Nanobody substitutions against a Deinococcus KTSC domain-containing protein

A tyrosine on a β-strand, with an aspartate next to it, marks the site studied here on the KTSC domain-containing protein from Deinococcus. The binder is a nanobody (VHH). All structures and effects come from a prediction model and may not reflect real binding.

Target sequence: MQRTPVTSSVIKSAGYDPRTRVLEIELHNASVYRYYDLDSEAYQQFLDAPSKGTHLNQMIKPNYIYNEVTSDIEDEENHSLM

Starting nanobody: EVQLVESGGGLVQPGGSLRLSCTASGMISRNNAIGWYRQAPGNQRELAATIIDRVKPRYADSVKGRFTISRDKNTVYLQMNSLKPEDTAVYYCHLFLIYSPYNASAYWGQGTQVTVSS

Numbering is sequential along each chain. That tyrosine is the target's Tyr36, and the starting binder rests Phe96 and Ile98 against it and the target's Ile65. Each trial modifies the current lead, initially the starting design.

Trial 1. Binding with N31D, R58E and N103Y is predicted to worsen. In the lead, Asn31 (CDR1) and Asn103 (CDR3) hydrogen-bond with the target's Tyr66 and Glu76, respectively, while Arg58 (CDR2) lies against its Asn63 and Tyr64. The variant has no reliable placement, so the cause is unresolved.

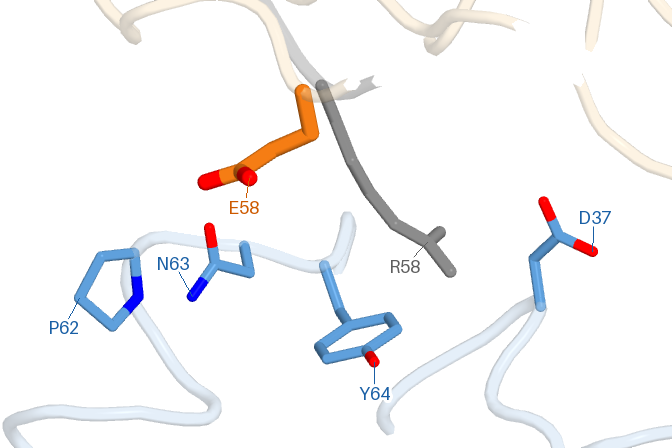
R58E overlaid on the lead's pose near target Asn63 and Tyr64, with the old side chain gray, the new one orange and target residues blue. Each close-up shows one of several predicted models, with close polar atoms joined by dashes; the description keeps to bonds found in a majority of the models.

Trial 2. For I98M, P101K and Y102S, the computed consequence is weaker binding. These CDR3 positions cover the target's Tyr36, Ile65, Val69 and Ile73, among others. The variant's orientation is uncertain, plausibly because flexible or small side chains replace a well-shaped nonpolar surface.

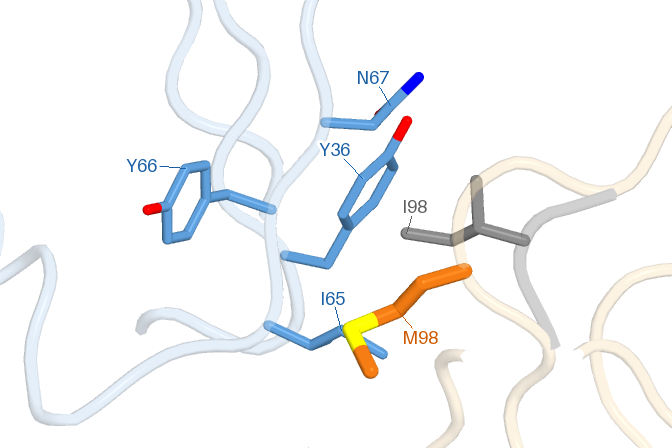
I98M overlaid near target Tyr36, Ile65, Tyr66 and Asn67.

Trial 3. The N32D, F96R variant is predicted to bind worse. Asn32 in CDR1 only grazes the target's Ile65, but Phe96 in CDR3 sits on both Tyr36 and Ile65. No convincing complex emerges, and a charge may be poorly suited to this nonpolar patch.

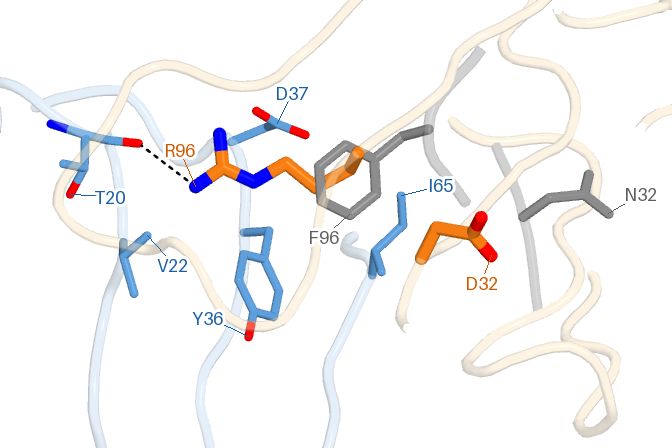
F96R and N32D with target Tyr36, Asp37 and Ile65.

Trial 4. Carrying K56Y and F96Y, the binder is expected to attach less firmly. Lys56 in CDR2 lightly meets the target's Lys61 and Pro62, while Phe96 merely gains a hydroxyl. Without a dependable pose, the two effects cannot be separated.

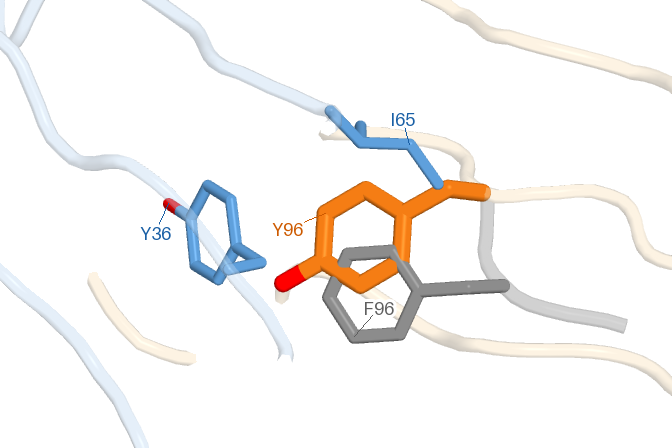
F96Y with target Tyr36 and Ile65.

Trial 5. N31L, N32Y and I98T give a predicted impairment. Leucine cannot make a side-chain hydrogen bond at position 31, and threonine offers less nonpolar surface to the target's Tyr36 and Ile65. Either could contribute, but the model cannot place the variant with confidence.

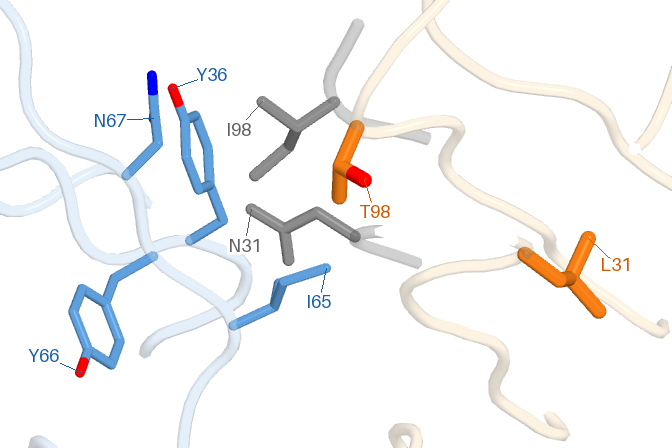
I98T and N31L overlaid near target Tyr36, Ile65 and Tyr66.

Trial 6. With A33T, F96Y and A104V, the model predicts much tighter binding. The pose shifts. Tyr96 keeps the target's Tyr36, exchanges Ile65 for Asp37 and hydrogen-bonds to the Thr20 backbone. Val104 in CDR3 reaches the target's Thr20 and Tyr36, where alanine made no steady contact, while Thr33 in CDR1 only brushes the surface. The binder's Asn31 loses its contacts, and its framework Tyr37 switches hydrogen-bond partner from the target's Asp37 to Arg21. F96Y also appears in trial 4, so its value may depend on its companions. This variant becomes the current lead.

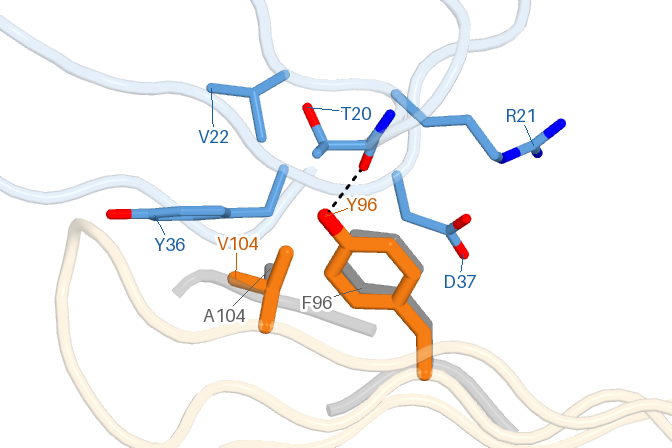
F96Y and A104V near target Thr20, Tyr36 and Asp37, with the old binder laid onto the new pose.

Trial 7. Modelled binding with I52T and I98V worsens. Both side chains shrink: position 52 in CDR2 leaves the target's Asn63 and only skims Ile65, and Val98 keeps Tyr36 but loses Ile65. The binder's Asp53 also leaves that isoleucine, although Asn31 returns to it. Thinner coverage of this loop may explain the loss.

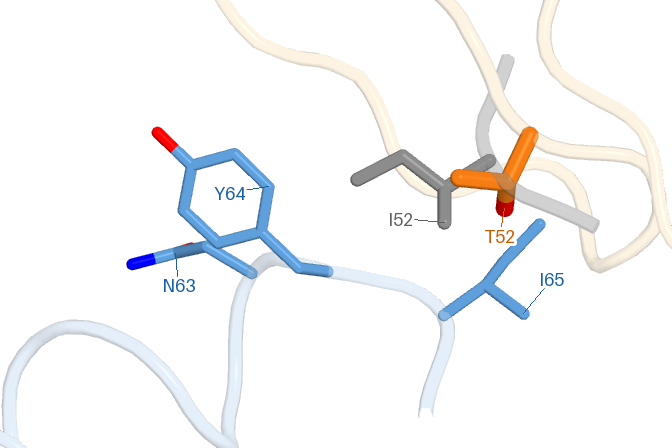
I52T with target Asn63, Tyr64 and Ile65.

Trial 8. For H94Q, S100T and Y102F, all in CDR3, the predicted consequence is much weaker binding. In the lead, His94 hydrogen-bonds to the target's Asp37, Tyr102 lies against its Arg34, Ile73 and Glu74, and Ser100 has no steady partner. Although the substitutions are conservative, no trustworthy pose remains.

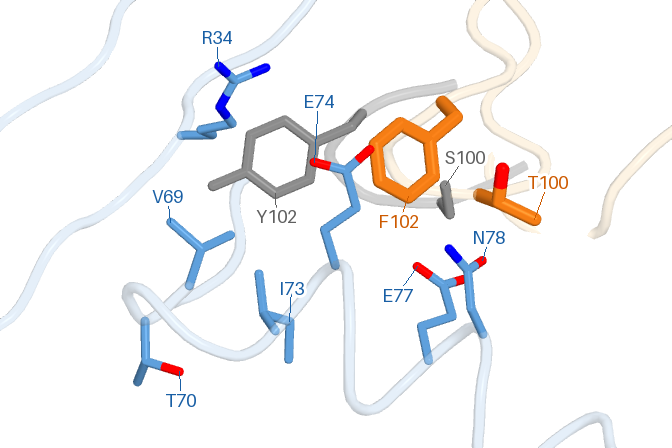
Y102F and S100T overlaid near target Arg34, Ile73 and Glu74.

Trial 9. The D53S, I98V, A106L variant is predicted to bind better. Leu106 in CDR3 reaches the target's Thr20 and Arg21, which alanine does not steadily touch. Val98 holds the target's Tyr36 and Ile65 as isoleucine did, while Ser53 in CDR2 has less contact with Ile65 than aspartate had. The added leucine surface is a plausible, though not isolated, source of the gain. All three substitutions enter the current lead.

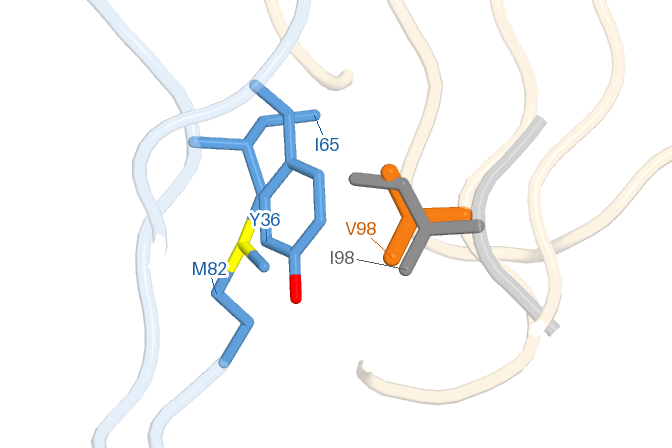
I98V with target Tyr36, Ile65 and Met82.

Trial 10. Carrying Y96W, Y102F and L106I, the binder is expected to attach far less firmly. Tryptophan is bulkier and lacks the hydroxyl that probably links Tyr96 to the target's Thr20 backbone. Position 102 also loses a hydroxyl, and position 106 changes shape beside the target's Arg21. The resulting pose is too uncertain to interpret.

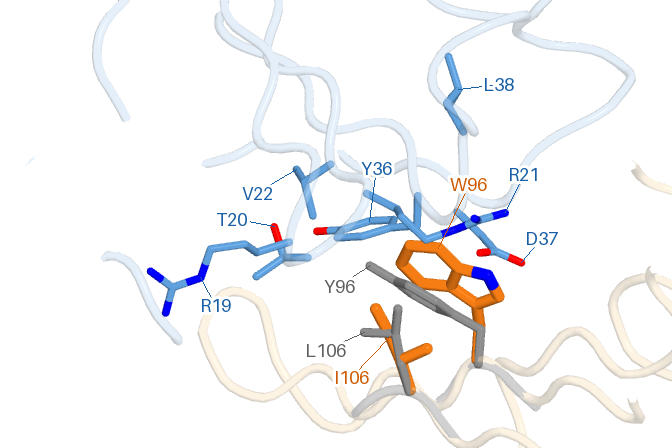
Y96W and L106I overlaid near target Thr20, Arg21, Tyr36 and Asp37.

Trial 11. S53T and S100F give a computed impairment. Thr53 loses serine's slight contact with the target's Ile65. Phe100 gains packing on the target's Tyr36 and Asn67, but the neighboring Pro101 loses its backbone hydrogen bond to Tyr36 and its contacts with Asn67 and Val69. The large ring may displace the loop, costing more than it adds.

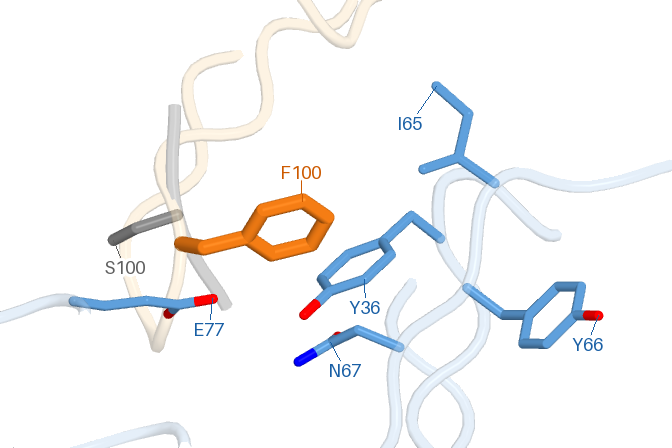
S100F with target Tyr36, Ile65 and Asn67.

Trial 12. With Y96D, P101K and Y102W, the model predicts much looser binding. Aspartate replaces a ring with a negative charge near the target's Asp37. Lysine removes the rigidity of Pro101, whose backbone bonds to the target's Arg34 and Tyr36, and tryptophan adds bulk beside them. Any could contribute, as the variant finds no reliable pose.

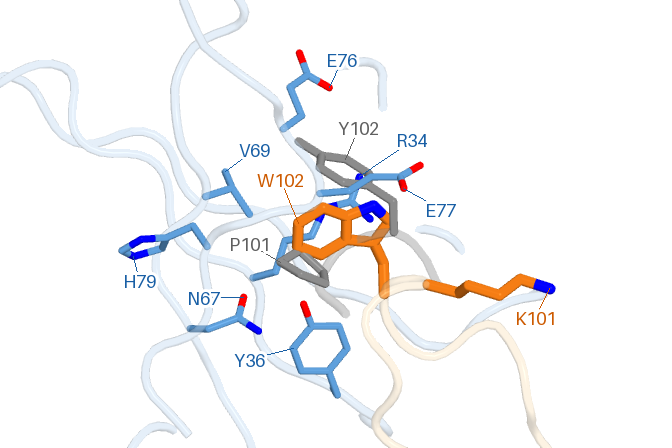
Y102W and P101K overlaid near target Arg34, Tyr36 and Val69.

Trial 13. Predicted binding with S53G and Y102S worsens sharply. Glycine grazes the target's Ile65 much as serine does. Ser102, however, retains only a faint contact with the target's Arg34, where tyrosine covered Arg34, Val69 and Glu76. The binder's Val98 and Pro101 also lose contacts, suggesting that the ring helps seat the whole loop.

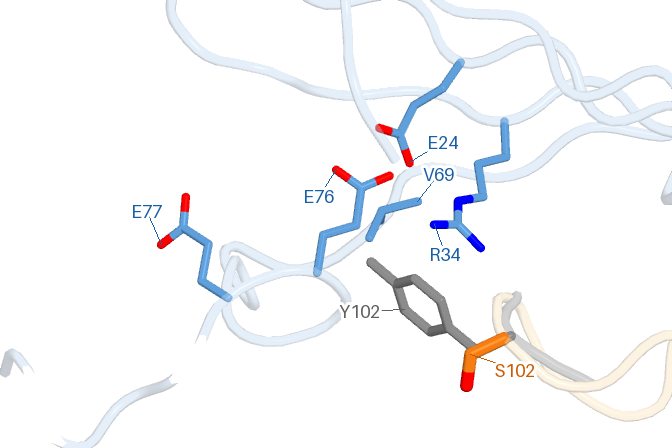
Y102S with target Arg34, Val69 and Glu76.

Trial 14. For R58S, S100D and L106F, the modelled consequence is much weaker binding. Serine is probably too short to keep Arg58's packing and hydrogen bond with the target's Tyr64. Asp100 adds charge near the target's Tyr36, and Phe106 adds bulk near Thr20 and Arg21. The new contacts cannot be established.

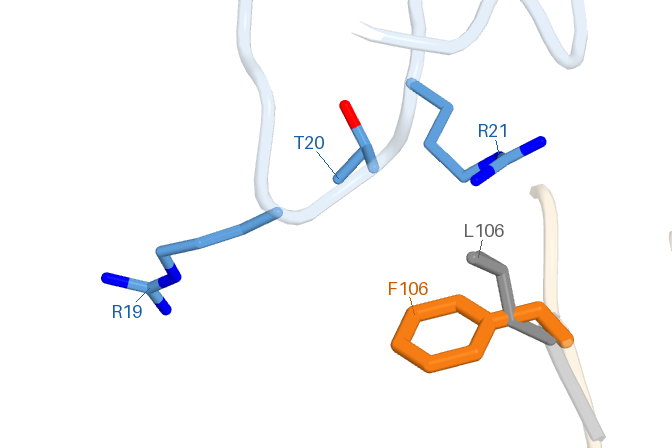
L106F overlaid near target Arg19, Thr20 and Arg21.

Trial 15. The S53R, S100G, P101Q variant is predicted to bind far worse. Arg53 puts a long, charged side chain near the target's Ile65. Glycine and glutamine probably loosen the CDR3 segment that bonds to the target's Arg34 and Tyr36, though no credible pose is available to confirm this.

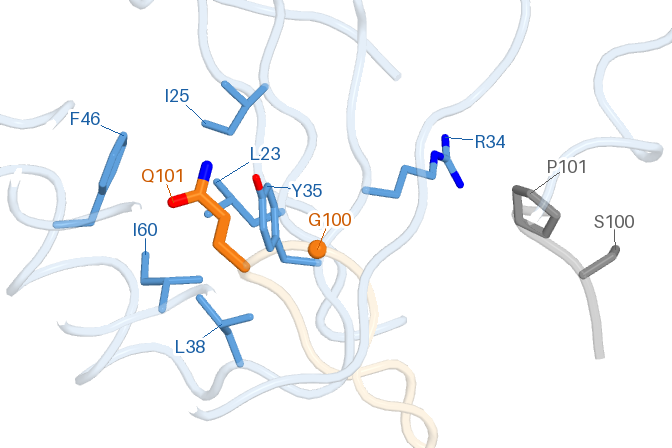
P101Q and S100G overlaid near target Arg34 and Tyr35.

Trial 16. Carrying R30E and I52T, the binder is expected to attach more firmly. Position 30 in CDR1 has no steady contact before or after, and Thr52 keeps the target's Ile65 while losing Asn63. The binder's Tyr37 gains a hydrogen bond and packing with the target's Asp39, Pro101 trades the target's Val69 for Ile73, and Val98 leaves Ile65. Contacts at the substituted positions do not explain the gain, and trial 7 suggests that I52T depends on context. This variant becomes the current lead.

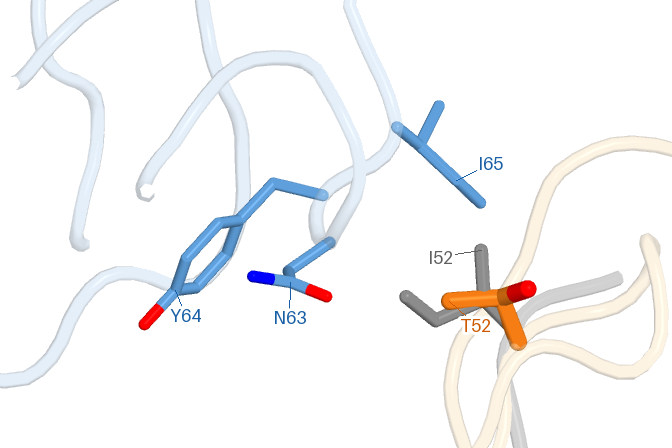
I52T with target Asn63, Tyr64 and Ile65.

Trial 17. T52Y, K56M and H94Q give a large predicted impairment. Tyr52 still meets the target's Ile65, but Met56 gives up lysine's contact with Asn63 and only brushes Pro62. Gln94 loses histidine's hydrogen bond to the target's Asp37, and the binder's Tyr37 leaves the target's Asp39. Weaker pairing with these aspartates is a likely contributor.

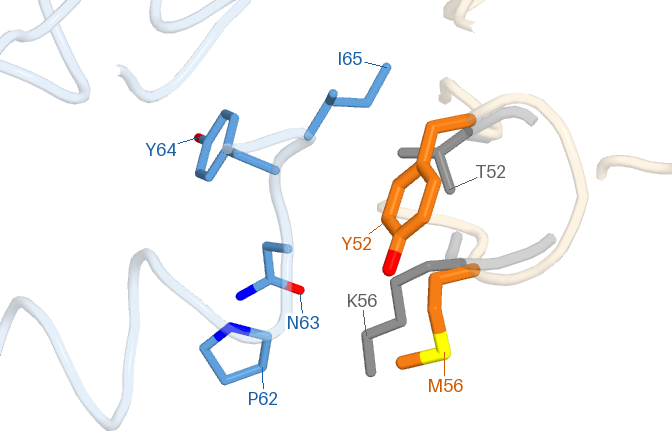
T52Y and K56M with target Pro62, Asn63, Tyr64 and Ile65.

The best design is the trial 16 variant, carrying R30E, A33T, I52T, D53S, F96Y, I98V, A104V and A106L. Its interface is modelled with confidence, and it is predicted to bind far better than the start.

Final nanobody: EVQLVESGGGLVQPGGSLRLSCTASGMISENNTIGWYRQAPGNQRELAATITSRVKPRYADSVKGRFTISRDKNTVYLQMNSLKPEDTAVYYCHLYLVYSPYNVSLYWGQGTQVTVSS

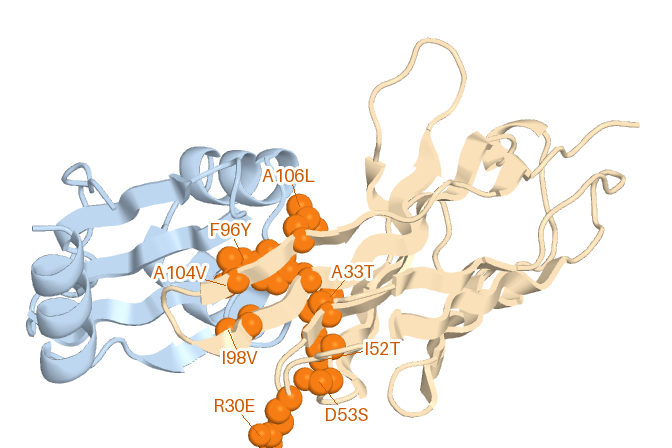
The final complex, with the target pale blue, the binder pale orange and side chains that differ from the start as orange spheres.

The predictions favor a binder that surrounds the target's Tyr36 with Tyr96, Val98 and Val104, the tyrosine also hydrogen-bonding to the target's Thr20 backbone. They favor a rigid proline at binder position 101, whose backbone bonds to the target's Arg34 and Tyr36, and a tyrosine at 102 spanning the target's Arg34, Val69 and the helix around Ile73. Leucine at 106 accompanies a gain, although the binder's Trp108 is what covers the target's Arg21 in the final model.

Around this core, the preferred side chains are hydrogen-bond partners: binder His94 for the target's Asp37, binder Tyr37 for its Arg21 and Asp39, and binder Arg58 for its Tyr64. The binder's Asn31 and Thr52 suffice to cover the target's Ile65, with Lys56 against its Asn63.

Variants with a charge at binder position 96, a large ring at 100, or a replacement for Arg58, His94, Pro101 or Tyr102 all fare worse in the predictions. These are the changes to avoid, with the caveat that each is tested only alongside other substitutions.